# Design review: an antibody Fv against a Burkholderiales fibronectin type-III domain

A strand tyrosine, offering both an aromatic ring and a hydroxyl, is the most distinctive residue of this site. The target is a fibronectin type-III domain-containing protein from Burkholderiales, and the sequence may be just one domain of it.

Target sequence: MTAFTRSFLLRSVAALIISGSLAACGGGGDVTVVASPAVAPLTLALTRVGPEAVQVDWSDDSYVASFQVVRDGYPLATVTTTSLVDASVLVNETYCYQVQGYDAAGQLVAATSSGCITIIP

Starting Fv: VH: QVQLQESGAGLVKPSETLSLTCGVAGGSMRGYLWSWIRQPPGKGLEWIGEILVGLGANYNPSLKSRVTISVDTSKSQFSLKLSSVTAADTAVYYCARASRGKYPYSGFDYWGQGTLVTVSS VL: DIQMTQSPSILSASVGDRVTITCRASQSINNRLAWYQQKPGKAPTLVIYDATTLQSGVPSRFSGTESGTEFTLTISSLQPDDFATYYCQQQNSLPLTFGQGTKLEIK

Here is the predicted structure of the unmutated complex.
Amino acid sequence: MTAFTRSFLLRSVAALIISGSLAACGGGGDVTVVASPAVAPLTLALTRVGPEAVQVDWSDDSYVASFQVVRDGYPLATVTTTSLVDASVLVNETYCYQVQGYDAAGQLVAATSSGCITIIP
Amino acid sequence: QVQLQESGAGLVKPSETLSLTCGVAGGSMRGYLWSWIRQPPGKGLEWIGEILVGLGANYNPSLKSRVTISVDTSKSQFSLKLSSVTAADTAVYYCARASRGKYPYSGFDYWGQGTLVTVSS
Amino acid sequence: DIQMTQSPSILSASVGDRVTITCRASQSINNRLAWYQQKPGKAPTLVIYDATTLQSGVPSRFSGTESGTEFTLTISSLQPDDFATYYCQQQNSLPLTFGQGTKLEIK
């Protein structure tokens, strides 16, 4: 009996709800802490690679099946790589990027912070 | 001044691939989203998908497994392929341009005149 | 998917009337709504974008409003050229979706 076992750590965060009045030192109240679902942080790098082109690079994550590259709220592309050249930028504009990583079930499991670049002539 | 014109076969047999090309005149393709939209006879409009030059396309999930949109900037053209067609794919097909610049874009400001594609055995 | 529901489906009116067409989104779309006019056998043409902004070349008798998830297109004094089918469209989220249309016809 042969079995290939891959150790997958489930990303689970118990939801804790923060509610009610918070009173330091002098008050009582119910405090329920809400934790967001676990989203692993990714790194983001933006590099000007041509007059009207930006290279977007990000770190990988073993739970991610595909990445969505988002520019100013628009889903530019869905890829399985960790790099994308955006040749659609215009001079004198500022563009802000975030990369979102989804698992095979379509759940968001990783993301970069938003990073911005201004296209100077 | 931008003008769009659809071309391709107006009759396609069931199970075959619908193939259309949109010619773009009077303006640059860079910086814009280029879309395909269809309208079955006597019915409303359905967005098929879009492409940004130098990047991948985004597709309507209802069609995603059957649709490919591509762009050829050297010919100022973008194209639609829809595989495995049935009578339900009979429609007028439009190419359209979304406004340029930063997202969110501001509607489809230029449309081709539309071309009827009939799927019939 | 965001559903766009237009009302009425058919609107009968006379030249000179003020008419209003309504579009409701199934969830928040901010101001990401466009209105199109389509005449029989022709492509749609953009009338209003970003809920309230008139497209260049569109007569000033057209206007748009937004309130929450409800959007309106108003024609202040209907002209013969305005009889057509009107569609709203949300541009907030993919897939982009259209309302089912409102046919504006002569009374």
């Amino acid at each position: 009996m042969t079995a290939f076992t891959r150790s997958f750590l489930l990303r689970s965060v118990a939801a804790l709800i923060i509610s009610g009045s918070l009173a330091a030192c002098g008050g009582g109240g119910d405090v329920t802490v809400v934790a967001s679902p676990a989203v692993a942080p990714l790194t983001l790098a933006l590099t000007r690679v041509g007059p009207e082109a930006v290279q977007v690079d990000w770190s990988d994550d073993s739970y991610v099946a595909s990445f969505q590259v988002v520019r100013d709220g628009y889903p530019l592309a869905t890829v399985t790589t960790t790099s994308l050249v955006d040749a659609s930028v215009l001079v004198n504009e500022t563009y802000c990027y975030q990369v979102q990583g989804y698992d095979a079930a379509g759940q968001l499991v990783a993301a970069t912070s938003s990073g911005c670049i201004t296209i100077i002539p | 001044q931008v003008q769009l014109q659809e071309s391709g076969a107006g009759l396609v047999k069931p199970s075959e691939t619908l193939s259309l090309t949109c010619g773009v005149a009077g303006g640059s393709m860079r910086g814009y989203l280029w879309s395909w939209i269809r309208q079955p006879p006597g019915k409303g409009l359905e967005w098929i998908g879009e492409i940004l030059v130098g990047l991948g396309a985004n597709y309507n999930p209802s069609l995603k497994s059957r649709v490919t949109i591509s762009v050829d900037t050297s010919k100022s053209q973008f194209s639609l392929k829809l595989s495995s067609v049935t009578a339900a794919d009979t429609a007028v097909y439009y190419c359209a341009r979304a406004s340029r610049g930063k997202y969110p874009y501001s509607g489809f400001d230029y449309w081709g005149q539309g071309t009827l594609v009939t799927v019939s055995s | 998917d965001i559903q766009m529901t237009q009302s009425p489906s058919i609107l009968s009116a006379s030249v000179g009337d003020r008419v209003t067409i309504t579009c409701r989104a199934s969830q928040s779309i901010n101001n990401r709504l466009a209105w199109y006019q389509q005449k029989p056998g022709k492509a749609p043409t953009l009338v209003i974008y970003d809920a309230t902004t008139l497209q260049s070349g569109v007569p000033s008798r057209f206007s748009g409003t937004e309130s929450g998830t409800e959007f309106t297109l108003t024609i202040s004094s209907l002209q013969p050229d305005d009889f057509a089918t009107y569609y709203c469209q949300q541009q907030n989220s993919l897939p982009l979706t259209f309302g089912q249309g409102t046919k504006l016809e002569i009374k």

All structures and outcomes here are computed predictions, untested by experiment. HC and LC mark the binder's heavy and light chains, numbered sequentially rather than by an antibody scheme.

In the starting model the tyrosine, target Y74, lies against HC L33, E50 and Y103, and hydrogen bonds to HC E50. HC R30 forms a salt bridge with target E52 and hydrogen bonds to the target backbone at A87 and V89. HC L52 and L55 supply nonpolar contact, while HC N58 and LC L94 meet target P75. Each candidate is compared with the baseline, the best design so far.

## 1. HC L to A at position 52

The variant with L to A at HC position 52 should bind the target about as well as the baseline. This CDR-H2 leucine rests against target loop residue S88, whereas alanine makes no lasting contact. The binder shifts, however, so that HC P104 packs against target Y74 and HC Y105 hydrogen bonds to it. These gains may offset the loss. The baseline keeps leucine.

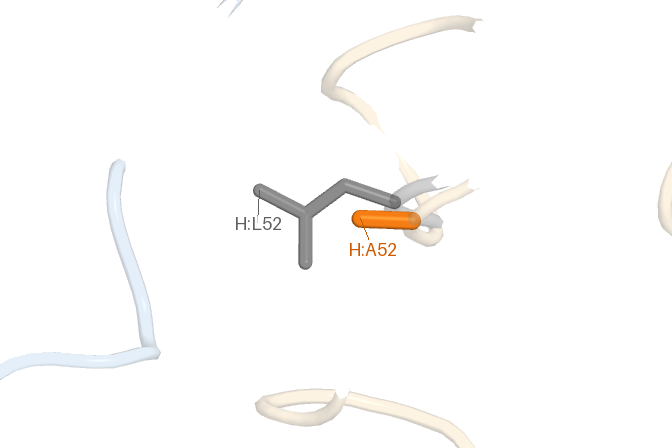
HC L to A at position 52, with the old binder laid onto the new pose, the old side chain gray and the new one orange; target residues, otherwise blue, are too distant to be drawn. Throughout, dashed lines are the polar contacts of just the one model drawn; the description keeps to bonds found in a majority of the models.

## 2. HC L to V at position 55, LC Q to R at position 91

After L to V at HC position 55 and Q to R at LC position 91, predicted binding is stronger. In CDR-H2, leucine covers target strand residues L76, L84 and D86, and valine retains target L76 and D86. In CDR-L3, arginine grazes target Y74, where glutamine has no stable contact.

A compact, branched side chain may sit more easily on the strands, or arginine may help enclose the tyrosine. Their contributions cannot be separated, and both edits enter the baseline.

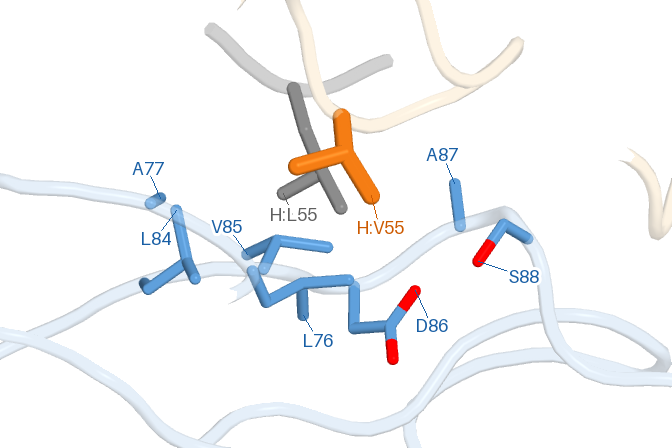
HC L to V at position 55, with target residues including L76, L84 and D86.

## 3. HC L to A at position 33

Set against the baseline, the variant with L to A at HC position 33 is a weaker predicted binder. The CDR-H1 leucine lies against target Y74, and alanine loses that contact. HC L52 also comes away from target S88. A methyl group is probably too small to support the ring and keep the neighboring loop seated. Leucine stays.

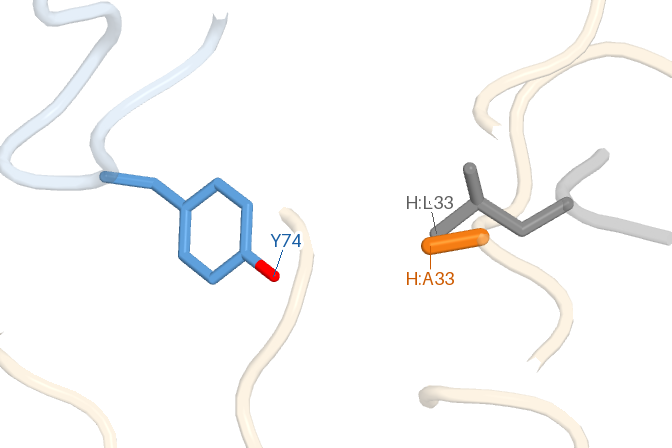
HC L to A at position 33, beside target Y74.

## 4. HC M to I at position 29

With M to I at HC position 29, modelled binding remains comparable. Neither side chain at this CDR-H1 position touches the target consistently. Exchanging one hydrophobic residue for another of similar size presumably leaves the loop much as it is. The edit is not carried forward.

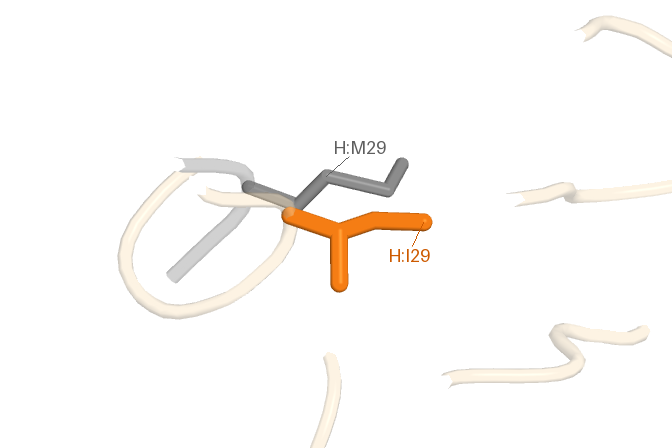
HC M to I at position 29, with no target residue near enough to draw.

## 5. HC L to Y at position 52

The candidate with L to Y at HC position 52 is expected to bind less tightly than the baseline. Leucine now touches target L76 and S88, while tyrosine keeps only target L76. Elsewhere, HC V55 reaches target L84 and LC R32 hydrogen bonds to the backbone of target D72, apparently without making up the difference.

Since alanine is tolerated in the starting design, the trouble is more plausibly the ring's bulk than the lost serine contact alone. The baseline is unchanged.

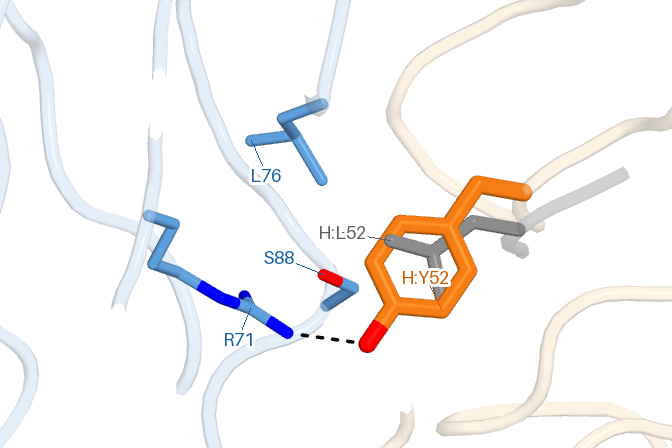
HC L to Y at position 52, with target R71, L76 and S88.

## 6. HC G to Y at position 54 and K to T at position 102, LC R to Q at position 32

After G to Y at HC position 54, K to T at HC position 102 and R to Q at LC position 32, computed binding is far weaker. The CDR-H2 glycine makes a backbone-to-backbone hydrogen bond with target A87, which gives way to packing by tyrosine. The CDR-H3 lysine brushes target D72, E93 and T94, and the CDR-L1 arginine brushes target D72 and G73. Neither of their replacements holds a contact, although HC R30 regains its bond to the backbone of target V89.

Losing glycine may distort the turn, and removing positive charge near acidic target residues may add to the cost. No single edit can be blamed, and none is kept.

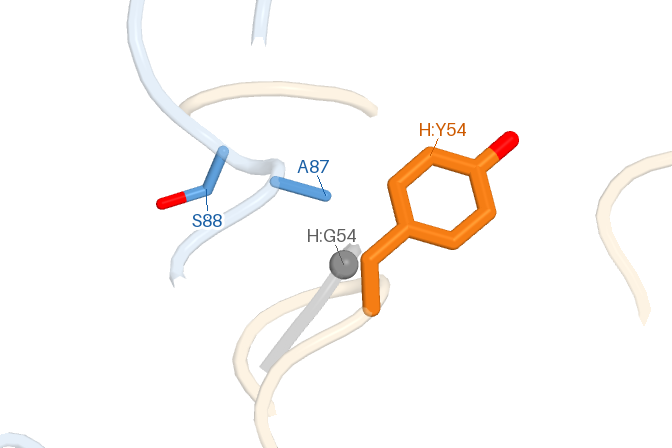
HC G to Y at position 54, with target A87 and S88.

## 7. HC Y to P at position 105

The variant with Y to P at HC position 105 is predicted to be a weaker binder than the baseline. The CDR-H3 tyrosine leans on target Y74, while proline has no steady partner. The likely cost is the loss of aromatic packing, though proline also restricts the backbone and could reshape the loop. Tyrosine is retained.

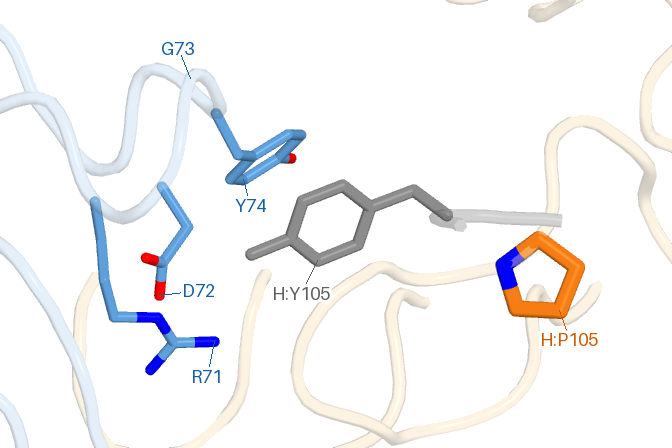
HC Y to P at position 105, with target R71, D72, G73 and Y74.

## 8. HC E to D at position 50

Predicted binding deteriorates with E to D at HC position 50. Both acids hydrogen bond to target Y74 from CDR-H2, but only glutamate also packs against it. With the charge unchanged, reach seems to be the issue: an extra methylene may allow a closer fit or better bond geometry. Glutamate stays.

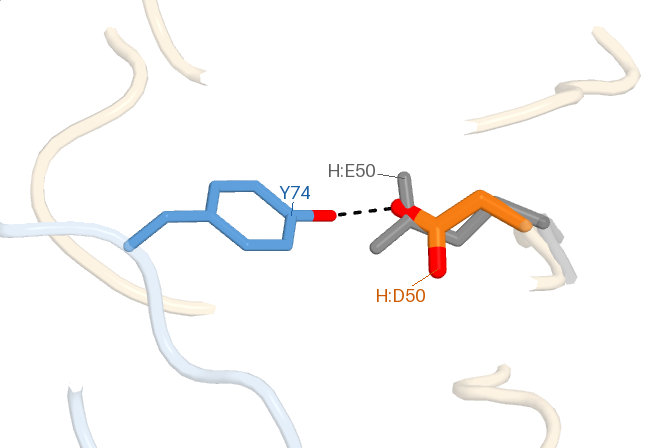
HC E to D at position 50, beside target Y74.

## 9. HC G to E at position 101, LC T to S at position 52 and N to Y at position 92

Combining G to E at HC position 101, T to S at LC position 52 and N to Y at LC position 92 is expected to give tighter binding than the baseline. The first two positions, in CDR-H3 and CDR-L2, make no sustained contact before or after. In CDR-L3, an asparagine that skims target P75 becomes a tyrosine that hydrogen bonds to target Q100.

LC S93 and the backbone of LC L94 also gain hydrogen bonds to target Q68, and HC Y103 settles against target Y95. Better seating of CDR-L3 on the strand glutamines is a plausible explanation, but the tyrosine is not tested alone. All three edits join the baseline.

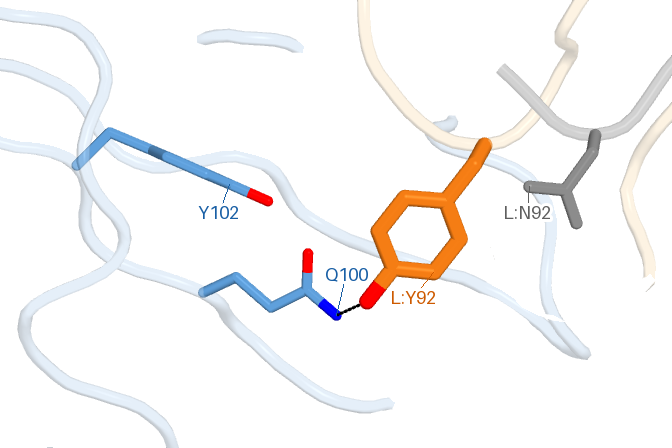
LC N to Y at position 92, with target Q100 and Y102.

## 10. HC V to H at position 55, LC R to N at position 91

After V to H at HC position 55 and R to N at LC position 91, binding is predicted to be much weaker. In the baseline, valine sits on target L76 and D86, and arginine lightly touches target G73, Y74 and P75. The candidate cannot be placed reliably, so its contacts are unknown. Histidine may be too polar or awkwardly shaped for a spot that accepts leucine and valine, but losing arginine could matter as much. Both edits are dropped.

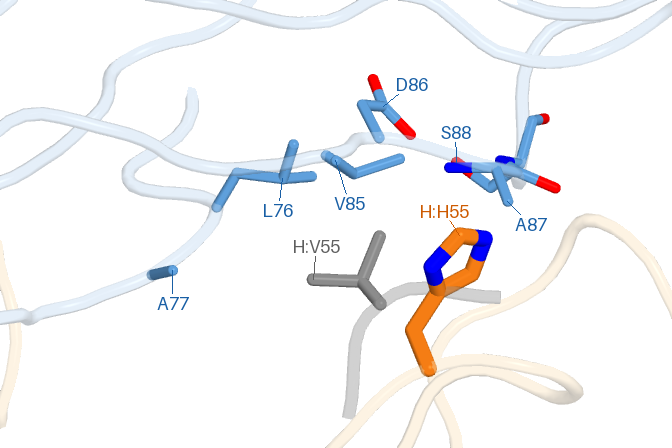
HC V to H at position 55, laid onto the earlier design's pose, with target residues including L76 and D86.

## 11. LC Q to L at position 27 and R to G at position 32

With Q to L at LC position 27 and R to G at LC position 32, the candidate is a weaker modelled binder than the baseline. Both lie in CDR-L1. Position 27 has no regular contact either way, and glycine gives up arginine's glancing contact with target D72 and G73.

The losses extend into CDR-L3: LC S93 and L94 lose their hydrogen bonds to target Q68, and LC L94 leaves target A77. Arginine may help position that loop, though its effect is not isolated. Neither edit is adopted.

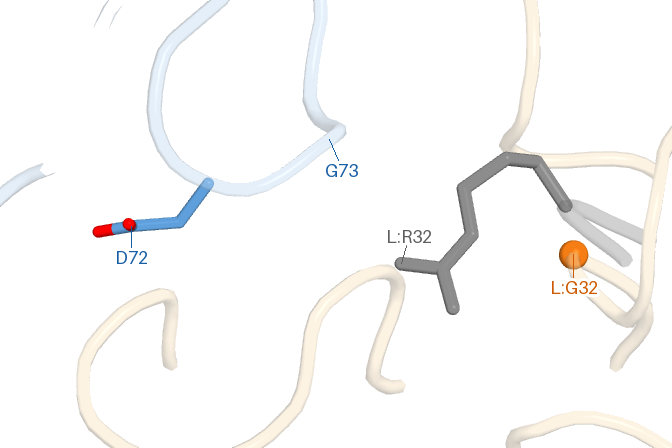
LC R to G at position 32, with target D72 and G73.

## 12. HC N to F at position 58

Computed binding improves with N to F at HC position 58. In the baseline, this CDR-H2 asparagine hydrogen bonds to the backbone of target L76. Phenylalanine instead lies across target A77 and T78. These small strand residues plausibly leave room for a ring, and burying that surface may be worth more than a hydrogen bond that competes with water. This candidate becomes the baseline.

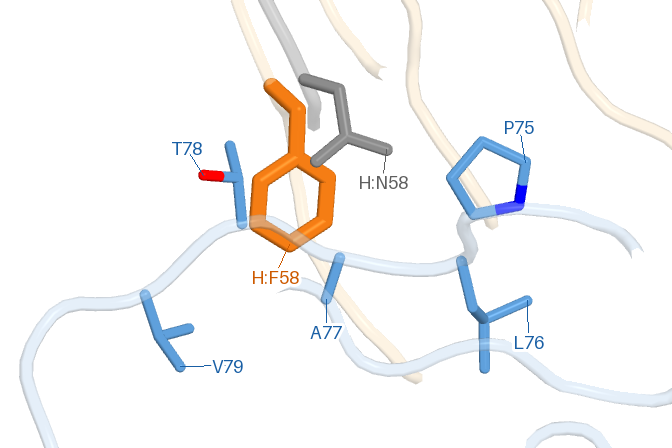
HC N to F at position 58, with the target strand from P75 to V79.

## 13. HC E to M at position 50 and Y to N at position 103, LC S to L at position 93

The candidate with E to M at HC position 50, Y to N at HC position 103 and S to L at LC position 93 is expected to bind far less tightly than the baseline. Beforehand, HC E50 hydrogen bonds to target Y74, HC Y103 just reaches target D72, and LC S93 hydrogen bonds to target Q68.

No dependable pose emerges afterward, so new contacts cannot explain the result. Methionine and leucine are poor substitutes for hydrogen-bonding side chains, and candidate 8 makes HC position 50 a suspect, but any of the edits could contribute. The baseline stands.

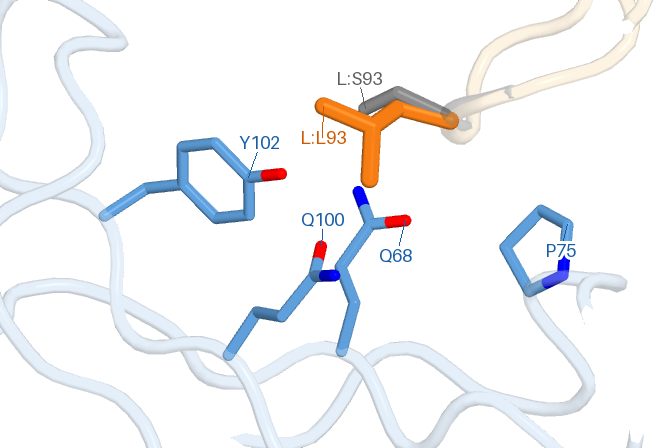
LC S to L at position 93, laid onto the earlier design's pose, with target Q68, P75, Q100 and Y102.

## 14. LC S to I at position 93

After S to I at LC position 93, predicted binding is about the same. Serine's hydrogen bond to target Q68 is exchanged for nonpolar contact with target Y102, apparently an even trade. This also suggests that a hydrophobic residue here is not enough to explain candidate 13, although leucine and isoleucine differ in shape. Serine stays.

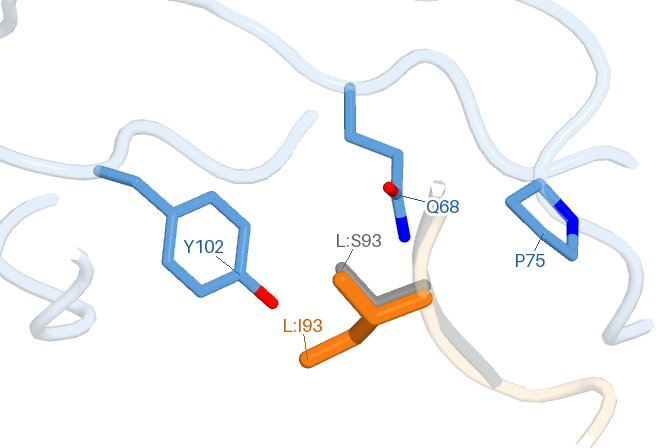
LC S to I at position 93, with target Q68, P75 and Y102.

## The resulting design

Candidate 12 is the best overall, with predicted binding far stronger than the starting design's. Its HC carries L to V at position 55, N to F at position 58 and G to E at position 101. Its LC carries T to S at position 52, Q to R at position 91 and N to Y at position 92.

Final sequence: VH: QVQLQESGAGLVKPSETLSLTCGVAGGSMRGYLWSWIRQPPGKGLEWIGEILVGVGAFYNPSLKSRVTISVDTSKSQFSLKLSSVTAADTAVYYCARASREKYPYSGFDYWGQGTLVTVSS VL: DIQMTQSPSILSASVGDRVTITCRASQSINNRLAWYQQKPGKAPTLVIYDASTLQSGVPSRFSGTESGTEFTLTISSLQPDDFATYYCQQRYSLPLTFGQGTKLEIK

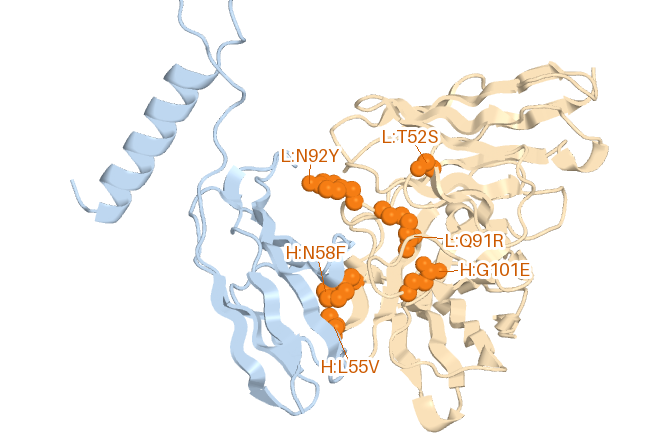
The whole final complex, with the target pale blue, the binder pale orange and side chains that differ from the start as orange spheres.

## What this target wants

The predictions favor a binder that surrounds target Y74, with leucine at HC position 33, a full-length glutamate at HC position 50 and tyrosine at HC position 105. In the confidently modelled final interface, HC Y105 also hydrogen bonds to target R71.

Along the strands they favor nonpolar cover: an aromatic ring at HC position 58 over target A77 and T78, and probably a compact aliphatic residue at HC position 55 against target L76, L84 and D86. On the target loops, HC R30 pairs with target E52 and HC G54 bonds to the backbone of target A87, though neither is tested alone.

LC R32 bonds to the backbone of target G73, while LC S93 and L94 hold target Q68, with LC L94 also covering target P75, A77 and T78. LC position 93 accepts isoleucine too. The bond from LC Y92 to target Q100 does not persist among the final contacts, so its importance is uncertain.

The predictions argue against a bulky ring at HC position 52 and against shortening the side chains around target Y74. Less directly, from combined edits, they discourage histidine at HC position 55, replacing HC G54, and removing positive charge near target D72.